# Redesigning a nanobody against ribosomal protein uL18

At the end of a helix in large ribosomal subunit protein uL18 from Verrucomicrobiota sits an alanine flanked by glycines. With so little side chain in the way, its backbone lies open to a binder, here a nanobody.

Target sequence: MKLSKKKELSQKRRWRIRKKVNGTGDRPRVCVRFTNKNIHAQCIDDEKSHTLLGIATTHSDYKDILPNVGGAEKFGSAFGSKIKGAGVSSIVFDRAGRKYHGCVKAFADALRKEGLQF

Starting nanobody, numbered sequentially along the chain: DVQLQESGGGLVQAGGSLRLSCAASGSSLSSQPMGWWRQAPGKEREFVARIAGPDNIYLADSVKGRFTISIDSAENTLALQMNRLKPEDTAVYYCFAIGVGLYWGQGTQVTVSS

Modelled complex:
């Protein structure tokens, strides 16, 4: 009972956070995740539950990009270019509750340098 | 490598219709965004439409209600049906697709005469 309740509350917190940051087709949600070895990024239309674009450093085209500030800048520039090419000029940036500094900031700054508004 | 080839452009009178096609070869792109951009003489490229799945269609405000975008997955082709054309729609229309990279066609000219 106690363990099951704790799991349920944790799931509801994650659900609530996601609901606060919603992307649309005209202004999709961009999120980024840094692991020990990799960077993953997605551009999402939450209204249609659809990922417009996704890239990760696990892909051969991005394998030499490290999950550090320099890598976040490079990865953000690459992803921003793809987003702009798909006809998107404005996004909602989702830092998933993380503080806006370090790698997340470098990624976001690179998106802005590519011309995305948020 | 994905290769994109546009067709269906031409000269048409205002109020008329054209259907553009974009044939894709190389890799399958059925799960990735495809669409159209256009560039009028002396202007920057302008987004027209994209499709990222059967229920994921986006049209620029300037073409809503007049243009329709679709994919024929059996033919691996993208189509743009353009109705009630205006002189302002005169441009080179470029097909794009997003896969591993961002891929562009060479463009097809659409000219709408008054």
């Amino acid at each position: 009972m106690k363990l099951s309740k704790k799991k349920e509350l944790s799931q509801k917190r994650r659900w609530r956070i996601r609901k606060k940051v919603n992307g649309t087709g005209d202004r999709p949600r961009v999120c980024v995740r840094f692991t020990n070895k990799n960077i993953h990024a997605q551009c999402i239309d939450d209204e249609k539950s659809h990922t417009l674009l996704g890239i990760a450093t696990t892909h051969s085209d991005y394998k030499d990009i490290l999950p550090n500030v320099g890598g976040a800048e490079k990865f953000g520039s690459a992803f921003g270019s793809k987003i702009k090419g798909a006809g998107v000029s404005s996004i909602v940036f989702d830092r998933a509750g993380r503080k806006y500094h370090g790698c997340v900031k470098a990624f976001a700054d690179a998106l802005r340098k590519e011309g995305l508004q948020f | 490598d994905v290769q994109l080839q546009e067709s269906g452009g031409g000269l048409v009178q205002a109020g008329g219709s054209l259907r553009l096609s974009c044939a894709a070869s190389g890799s399958s792109l059925s799960s990735q965004p495809m669409g159209w951009w256009r560039q009028a003489p002396g202007k920057e490229r302008e987004f027209v439409a994209r499709i990222a799945g059967p229920d994921n269609i986006y049209l620029a405000d300037s073409v809503k209600g007049r243009f329709t975008i679709s994919i024929d997955s059996a033919e691996n082709t993208l189509a743009l049906q353009m109705n009630r054309l205006k002189p302002e729609d005169t441009a080179v229309y470029y097909c794009f697709a997003i896969g591993v990279g961002l891929y562009w066609g060479q463009g097809t000219q659409v000219t709408v005469s008054s």

That alanine, the target's Ala86, met the binder's Phe47, Arg50, Phe96 and Ile98. Nearby, the binder's CDR1 and CDR2 loops lay against a target strand carrying His50, Leu52 and Leu53.

Nothing was measured in a lab: every structure and outcome here was computed. Each design added substitutions to the best one so far, called the template.

## Methionine in place of Gly53, lysine in place of Ile98

Carrying these substitutions, the binder was predicted to attach far less firmly. Gly53 in CDR2 had no lasting contact, while Ile98 in CDR3 rested on the target's Leu53 and Ala86. The variant could not be placed reliably. A charge on that nonpolar patch is a plausible cause, though methionine may have contributed.

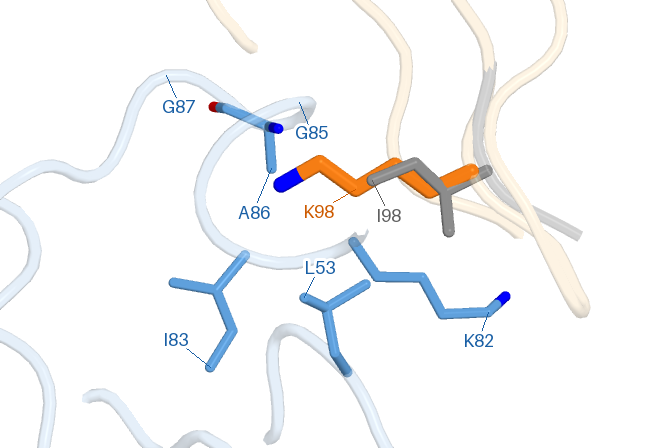
Lysine in place of Ile98, overlaid on the template's pose near target Leu53 and Ala86, with the old side chain gray, the new one orange and the target blue. Here and below, any dashes link polar atoms that lie close in one sampled model; the discussion ignores those that don't recur across predictions.

## Glutamine in place of Phe96

This substitution's predicted effect on target engagement was a steep reduction. Phe96, at the base of CDR3, had covered the target's Ala86, and with glutamine the binding position became uncertain. A polar amide is probably a poor partner for alanine's methyl group.

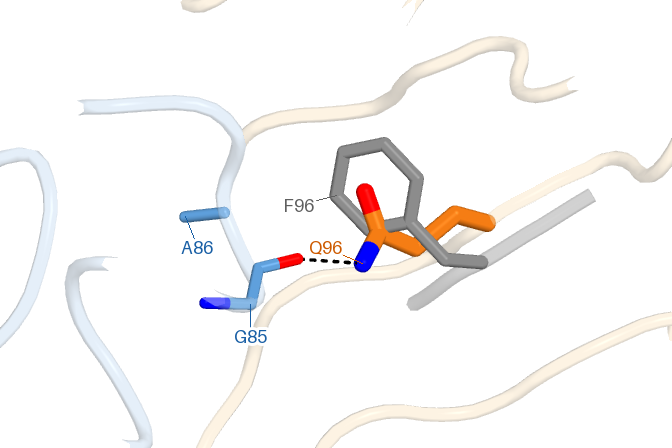
Glutamine in place of Phe96, beside target Gly85 and Ala86.

## Serine in place of Gly53, threonine in place of Asn56, isoleucine in place of Tyr58

The modelled interaction suffered badly with these CDR2 substitutions. Asn56 had leaned on the target's His50, and Tyr58 on its Gly25. No dependable complex emerged, so the loss could not be traced to any one change.

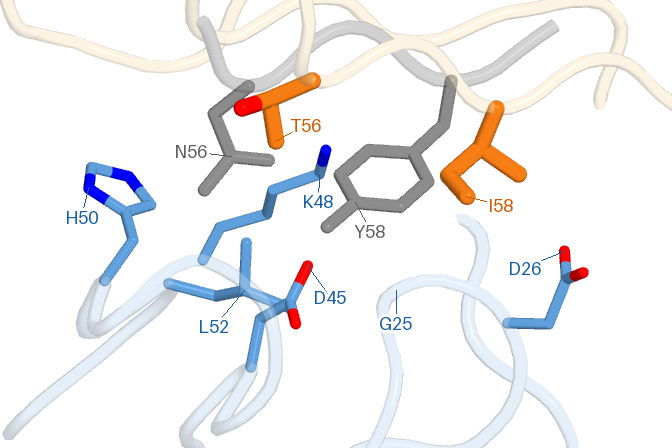
Isoleucine in place of Tyr58 and threonine in place of Asn56, near target Gly25 and His50.

## Tyrosine in place of Val100

Tyrosine at this CDR3 position left the binder about as potent as the template in the prediction. Valine had touched the target's Asp61 and hydrogen-bonded through its backbone to Lys82. Tyrosine kept that bond, added a backbone bond to Tyr62, and lay against Ile55, His59 and Tyr62. The extra contact brought no evident gain.

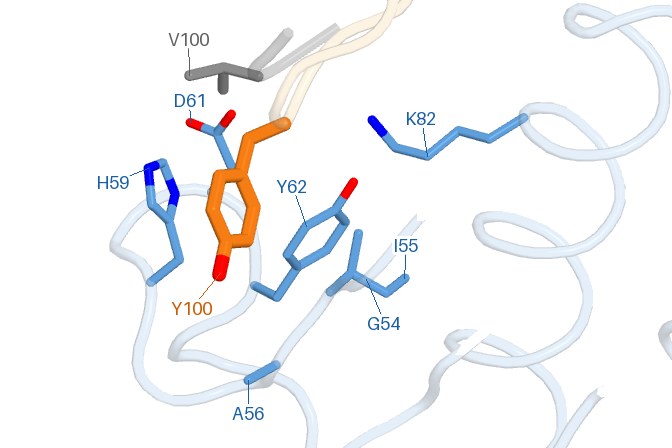
Tyrosine in place of Val100, among target Ile55, His59, Tyr62 and Lys82.

## Alanine in place of Val100

Against the template, the alanine variant's predicted binding was roughly equivalent. The short side chain only grazed the target's His59, Asp61, Tyr62 and Lys82. Since both enlarging and trimming it made little difference, this side chain probably bore little of the load.

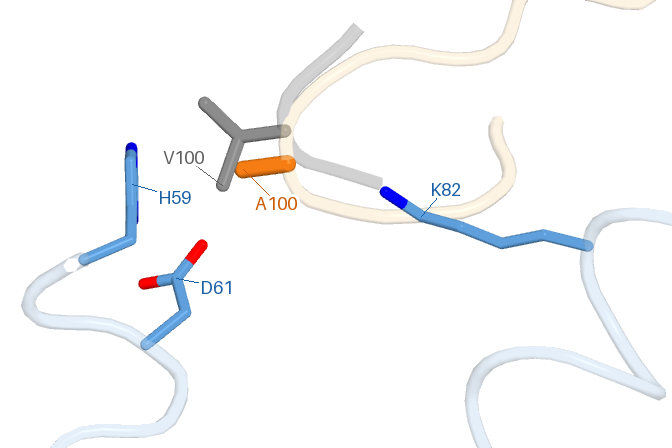
Alanine in place of Val100, near target His59, Asp61 and Lys82.

## Leucine in place of Arg50, tryptophan in place of Ile98 and Gly99

With these substitutions, the binder was expected to hold on far less firmly. Arg50 in CDR2 had hydrogen-bonded to the backbone of the target's Gly25 and Ala86, which leucine's side chain cannot do. Tryptophans may also have crowded the spot where Ile98 met Leu53 and Gly99 bonded to Lys82. No trustworthy structure was available to separate these explanations.

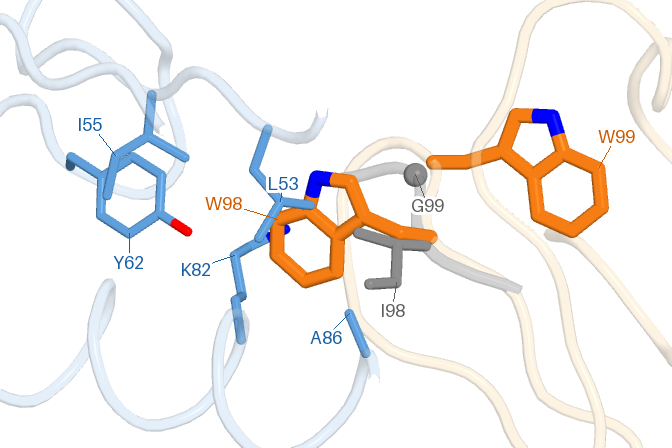
Tryptophan in place of Ile98 and Gly99, overlaid on the template's pose near target Leu53, Lys82 and Ala86.

## Serine in place of Gly101

Computed engagement with serine was comparable to the template's. Both residues merely brushed the target's Lys82, suggesting room for a small polar group at this edge of CDR3.

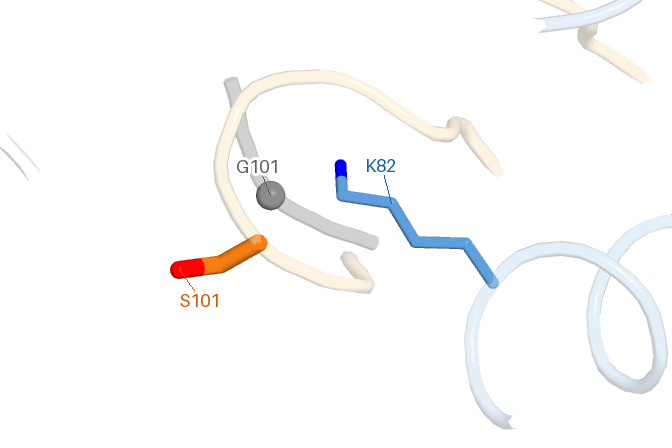
Serine in place of Gly101, beside target Lys82.

## Glutamate in place of Ala52

The predicted interaction suffered with glutamate. The binder's Ala52 had made a backbone hydrogen bond to the target's His50, but the variant found no convincing position. A long, charged side chain may fit poorly so close to the strand.

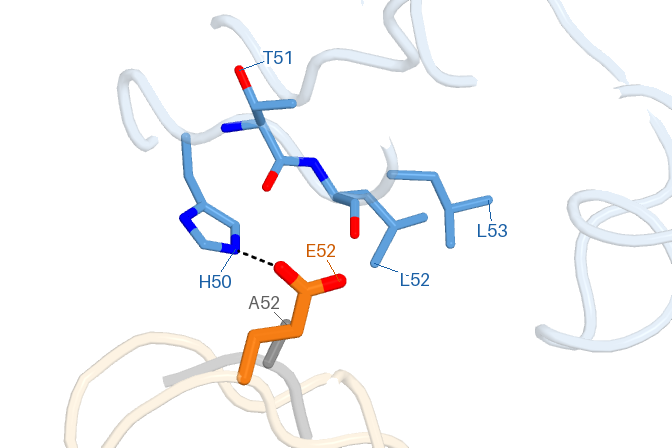
Glutamate in place of Ala52, next to target His50 and Leu52.

## Aspartate in place of Arg50

Aspartate made the binder far less potent in the prediction, and its placement became unreliable. Arginine had lain across the target's Leu52 and Ala86 while bonding to the backbone at Gly25 and Ala86. Aspartate is short, negative and unable to donate hydrogen bonds to carbonyl oxygens, which likely explains the loss.

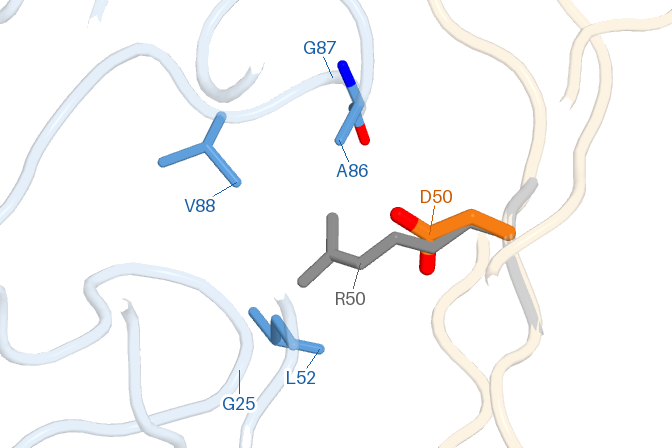
Aspartate in place of Arg50, overlaid on the template's pose near target Gly25, Leu52 and Ala86.

## Leucine in place of Arg50, glutamate in place of Gly101

Set against the template, this pair gave weaker predicted binding. Leucine scarcely reached the target's Leu52 and Ala86, and arginine's hydrogen bonds were gone. The binder's Pro33 lost Leu52, while its Tyr58 picked up Asp45, Lys48 and Leu52. Glutamate, like glycine, only skimmed Lys82. Losing arginine seems the likelier cause, though glutamate was not tested alone.

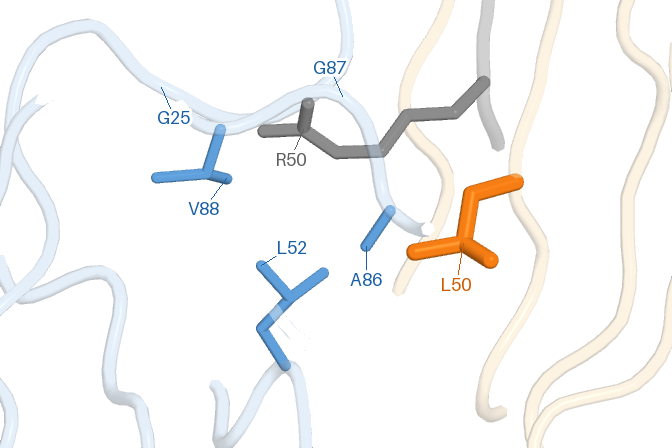
Leucine in place of Arg50, near target Gly25, Leu52 and Ala86.

## Isoleucine in place of Pro33, leucine in place of Phe96, proline in place of Gly99

Carrying all three, the binder was predicted to attach about as firmly as before. Isoleucine in CDR1 kept proline's contacts with the target's Leu52 and Leu53, and the new proline preserved the backbone bond to Lys82. Leucine rested on Gly85, where phenylalanine had covered Ala86. Taken with the glutamine result, this suggests position 96 needs nonpolar character more than an aromatic ring.

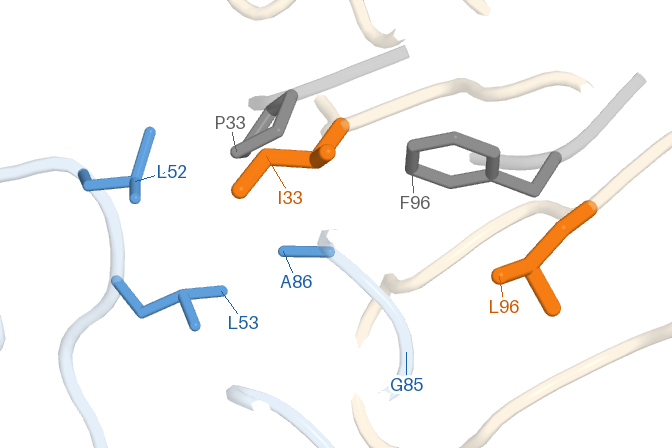
Isoleucine in place of Pro33 and leucine in place of Phe96, with target Leu52, Leu53, Gly85 and Ala86.

## Glycine in place of Asp55

Predicted engagement improved with this CDR2 substitution. Aspartate had hardly touched the target's Lys48, whereas glycine formed a backbone hydrogen bond with it. Glycine's flexibility may have let the loop settle more comfortably. This design became the template.

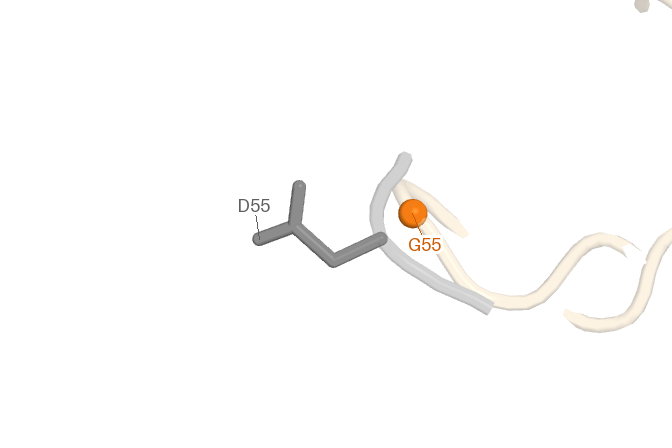
Glycine in place of Asp55, with no target residue near enough to be drawn.

## Tryptophan in place of Pro33, leucine in place of Ile98, aspartate in place of Gly101

The modelled interaction suffered with this combination. Tryptophan kept the target's Leu52 but traded Leu53 for Ala86 and Val88, while leucine retained isoleucine's contacts. Aspartate formed a salt bridge with Lys82, yet sat near the similarly charged Asp61.

The binder's Phe47 lost Ala86, and its Arg50 lost Leu52 and switched a hydrogen bond from Ala86 to Gly87. Crowding by tryptophan or charge repulsion could each be responsible.

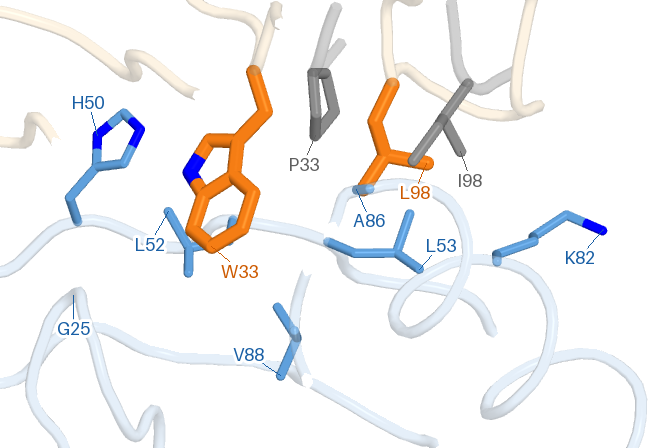
Tryptophan in place of Pro33 and leucine in place of Ile98, around target Leu52, Leu53, Ala86 and Val88.

## Valine in place of Pro33, histidine in place of Tyr58

Together, these substitutions rendered the binder more potent in the prediction. Valine touched only Leu53 of the target's leucine pair, and the binder's neighboring Gln32 gained contact with Leu53 and a hydrogen bond to Gly54's backbone. In the template, Tyr58 had touched the target's Gly25 and Lys48 and bonded to Asp45. Histidine instead rested on Gly25 and Asp26, bonding to the latter.

The new contacts apparently outweighed the loss of hydrogen bonds from binder Gly55 to Lys48 and Asn56 to His50. Neither substitution was tested alone, and both joined Gly55 in the template.

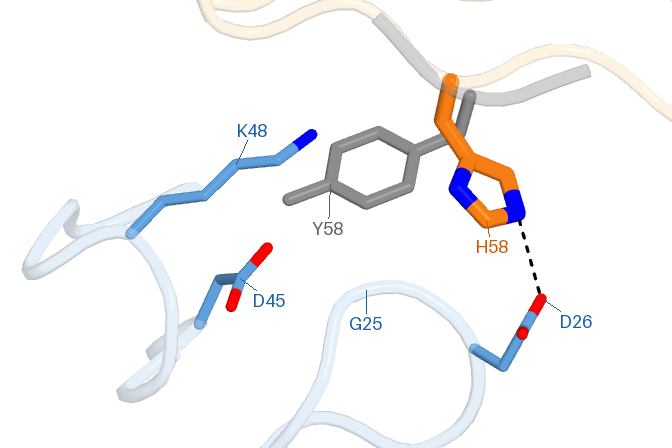
Histidine in place of Tyr58, with target Gly25, Asp26, Asp45 and Lys48.

## Serine in place of Ala52 and Gly53, isoleucine in place of Asn56

Compared with the template, this design's predicted binding was stronger. Ser52 hydrogen-bonded to the target's His50, as alanine's backbone had, and Ser53 added a backbone bond where glycine had no steady contact. Ile56 extended asparagine's contact with His50 to Lys48.

Small polar residues beside a nonpolar one seem to suit this histidine, though the credit cannot be divided. Ser53 had also appeared in an earlier, much weaker design, so its surroundings probably matter. All three were carried forward.

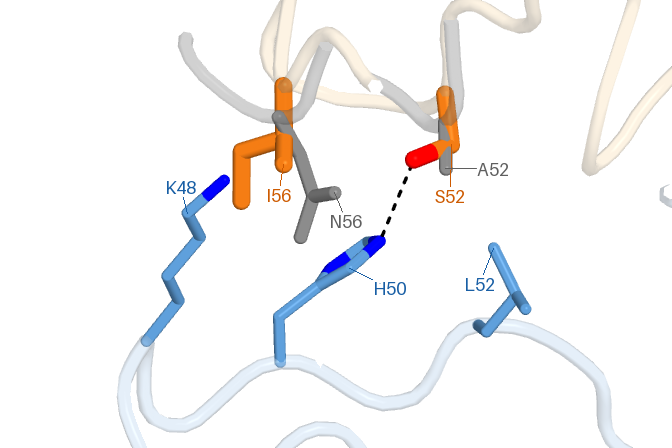
Isoleucine in place of Asn56 and serine in place of Ala52, against target Lys48, His50 and Leu52.

## Glycine in place of Arg50, arginine in place of Ser52

With this pair, the binder was expected to attach far less firmly, and no reliable complex formed in the prediction. Glycine removed the side chain that reached the target's Gly25 and Ala86, while arginine put bulk where serine had bonded to His50. An arginine nearby apparently could not stand in for the original.

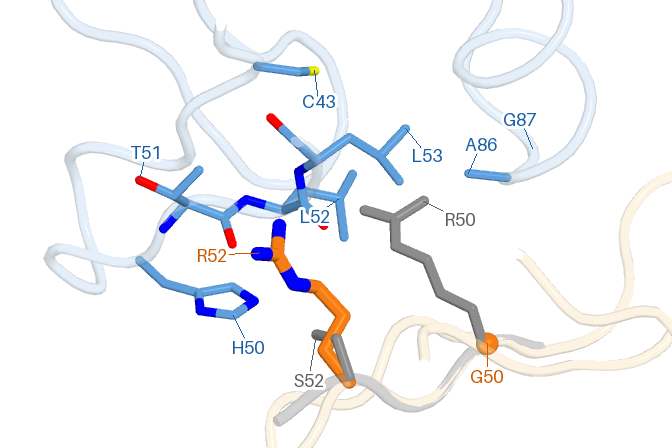
Arginine in place of Ser52 and glycine in place of Arg50, overlaid on the template's pose near target His50, Leu52 and Ala86.

## What this target wants from a binder

The best design carried Val33, Ser52, Ser53, Gly55, Ile56 and His58. It had a confidently modelled interface and far stronger predicted binding than the starting nanobody.

Final sequence: DVQLQESGGGLVQAGGSLRLSCAASGSSLSSQVMGWWRQAPGKEREFVARISSPGIIHLADSVKGRFTISIDSAENTLALQMNRLKPEDTAVYYCFAIGVGLYWGQGTQVTVSS

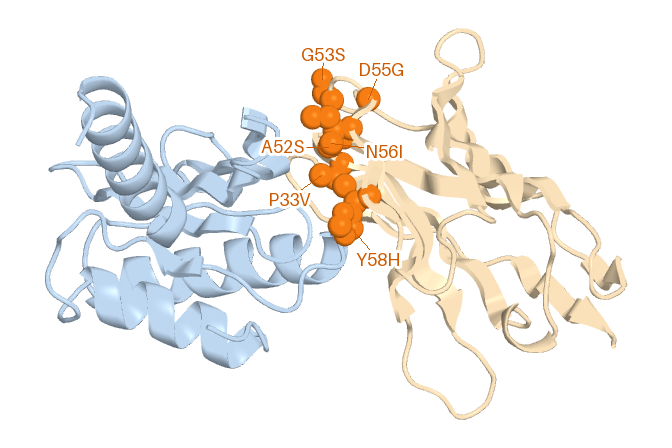
The final complex, with the target pale blue, the binder pale orange and the substituted side chains as orange spheres.

The predictions favor keeping the binder's Arg50, which reaches the target's backbone at Gly25 and Ala86. Every design that replaced it fared worse. Around the target's Gly85 to Gly87, they favor nonpolar cover from Phe96 and Ile98, alongside the untested framework residues Trp37 and Phe47.

In CDR2, they favor small residues at 52 and 53 that hydrogen-bond to the target's His50, glycine at 55, isoleucine at 56, and histidine at 58 facing Asp26. A modest nonpolar side chain at 33 suits the target's leucine pair. Apart from Gly55, these choices were supported only in combination.

Binder position 100 tolerated both large and small side chains, and 101 accepted serine. The predictions argue against glutamine at 96 and long, charged side chains at 52. More tentatively, since other substitutions came with them, they disfavor lysine at 98, acids at 101, and tryptophan at 33, 98 or 99.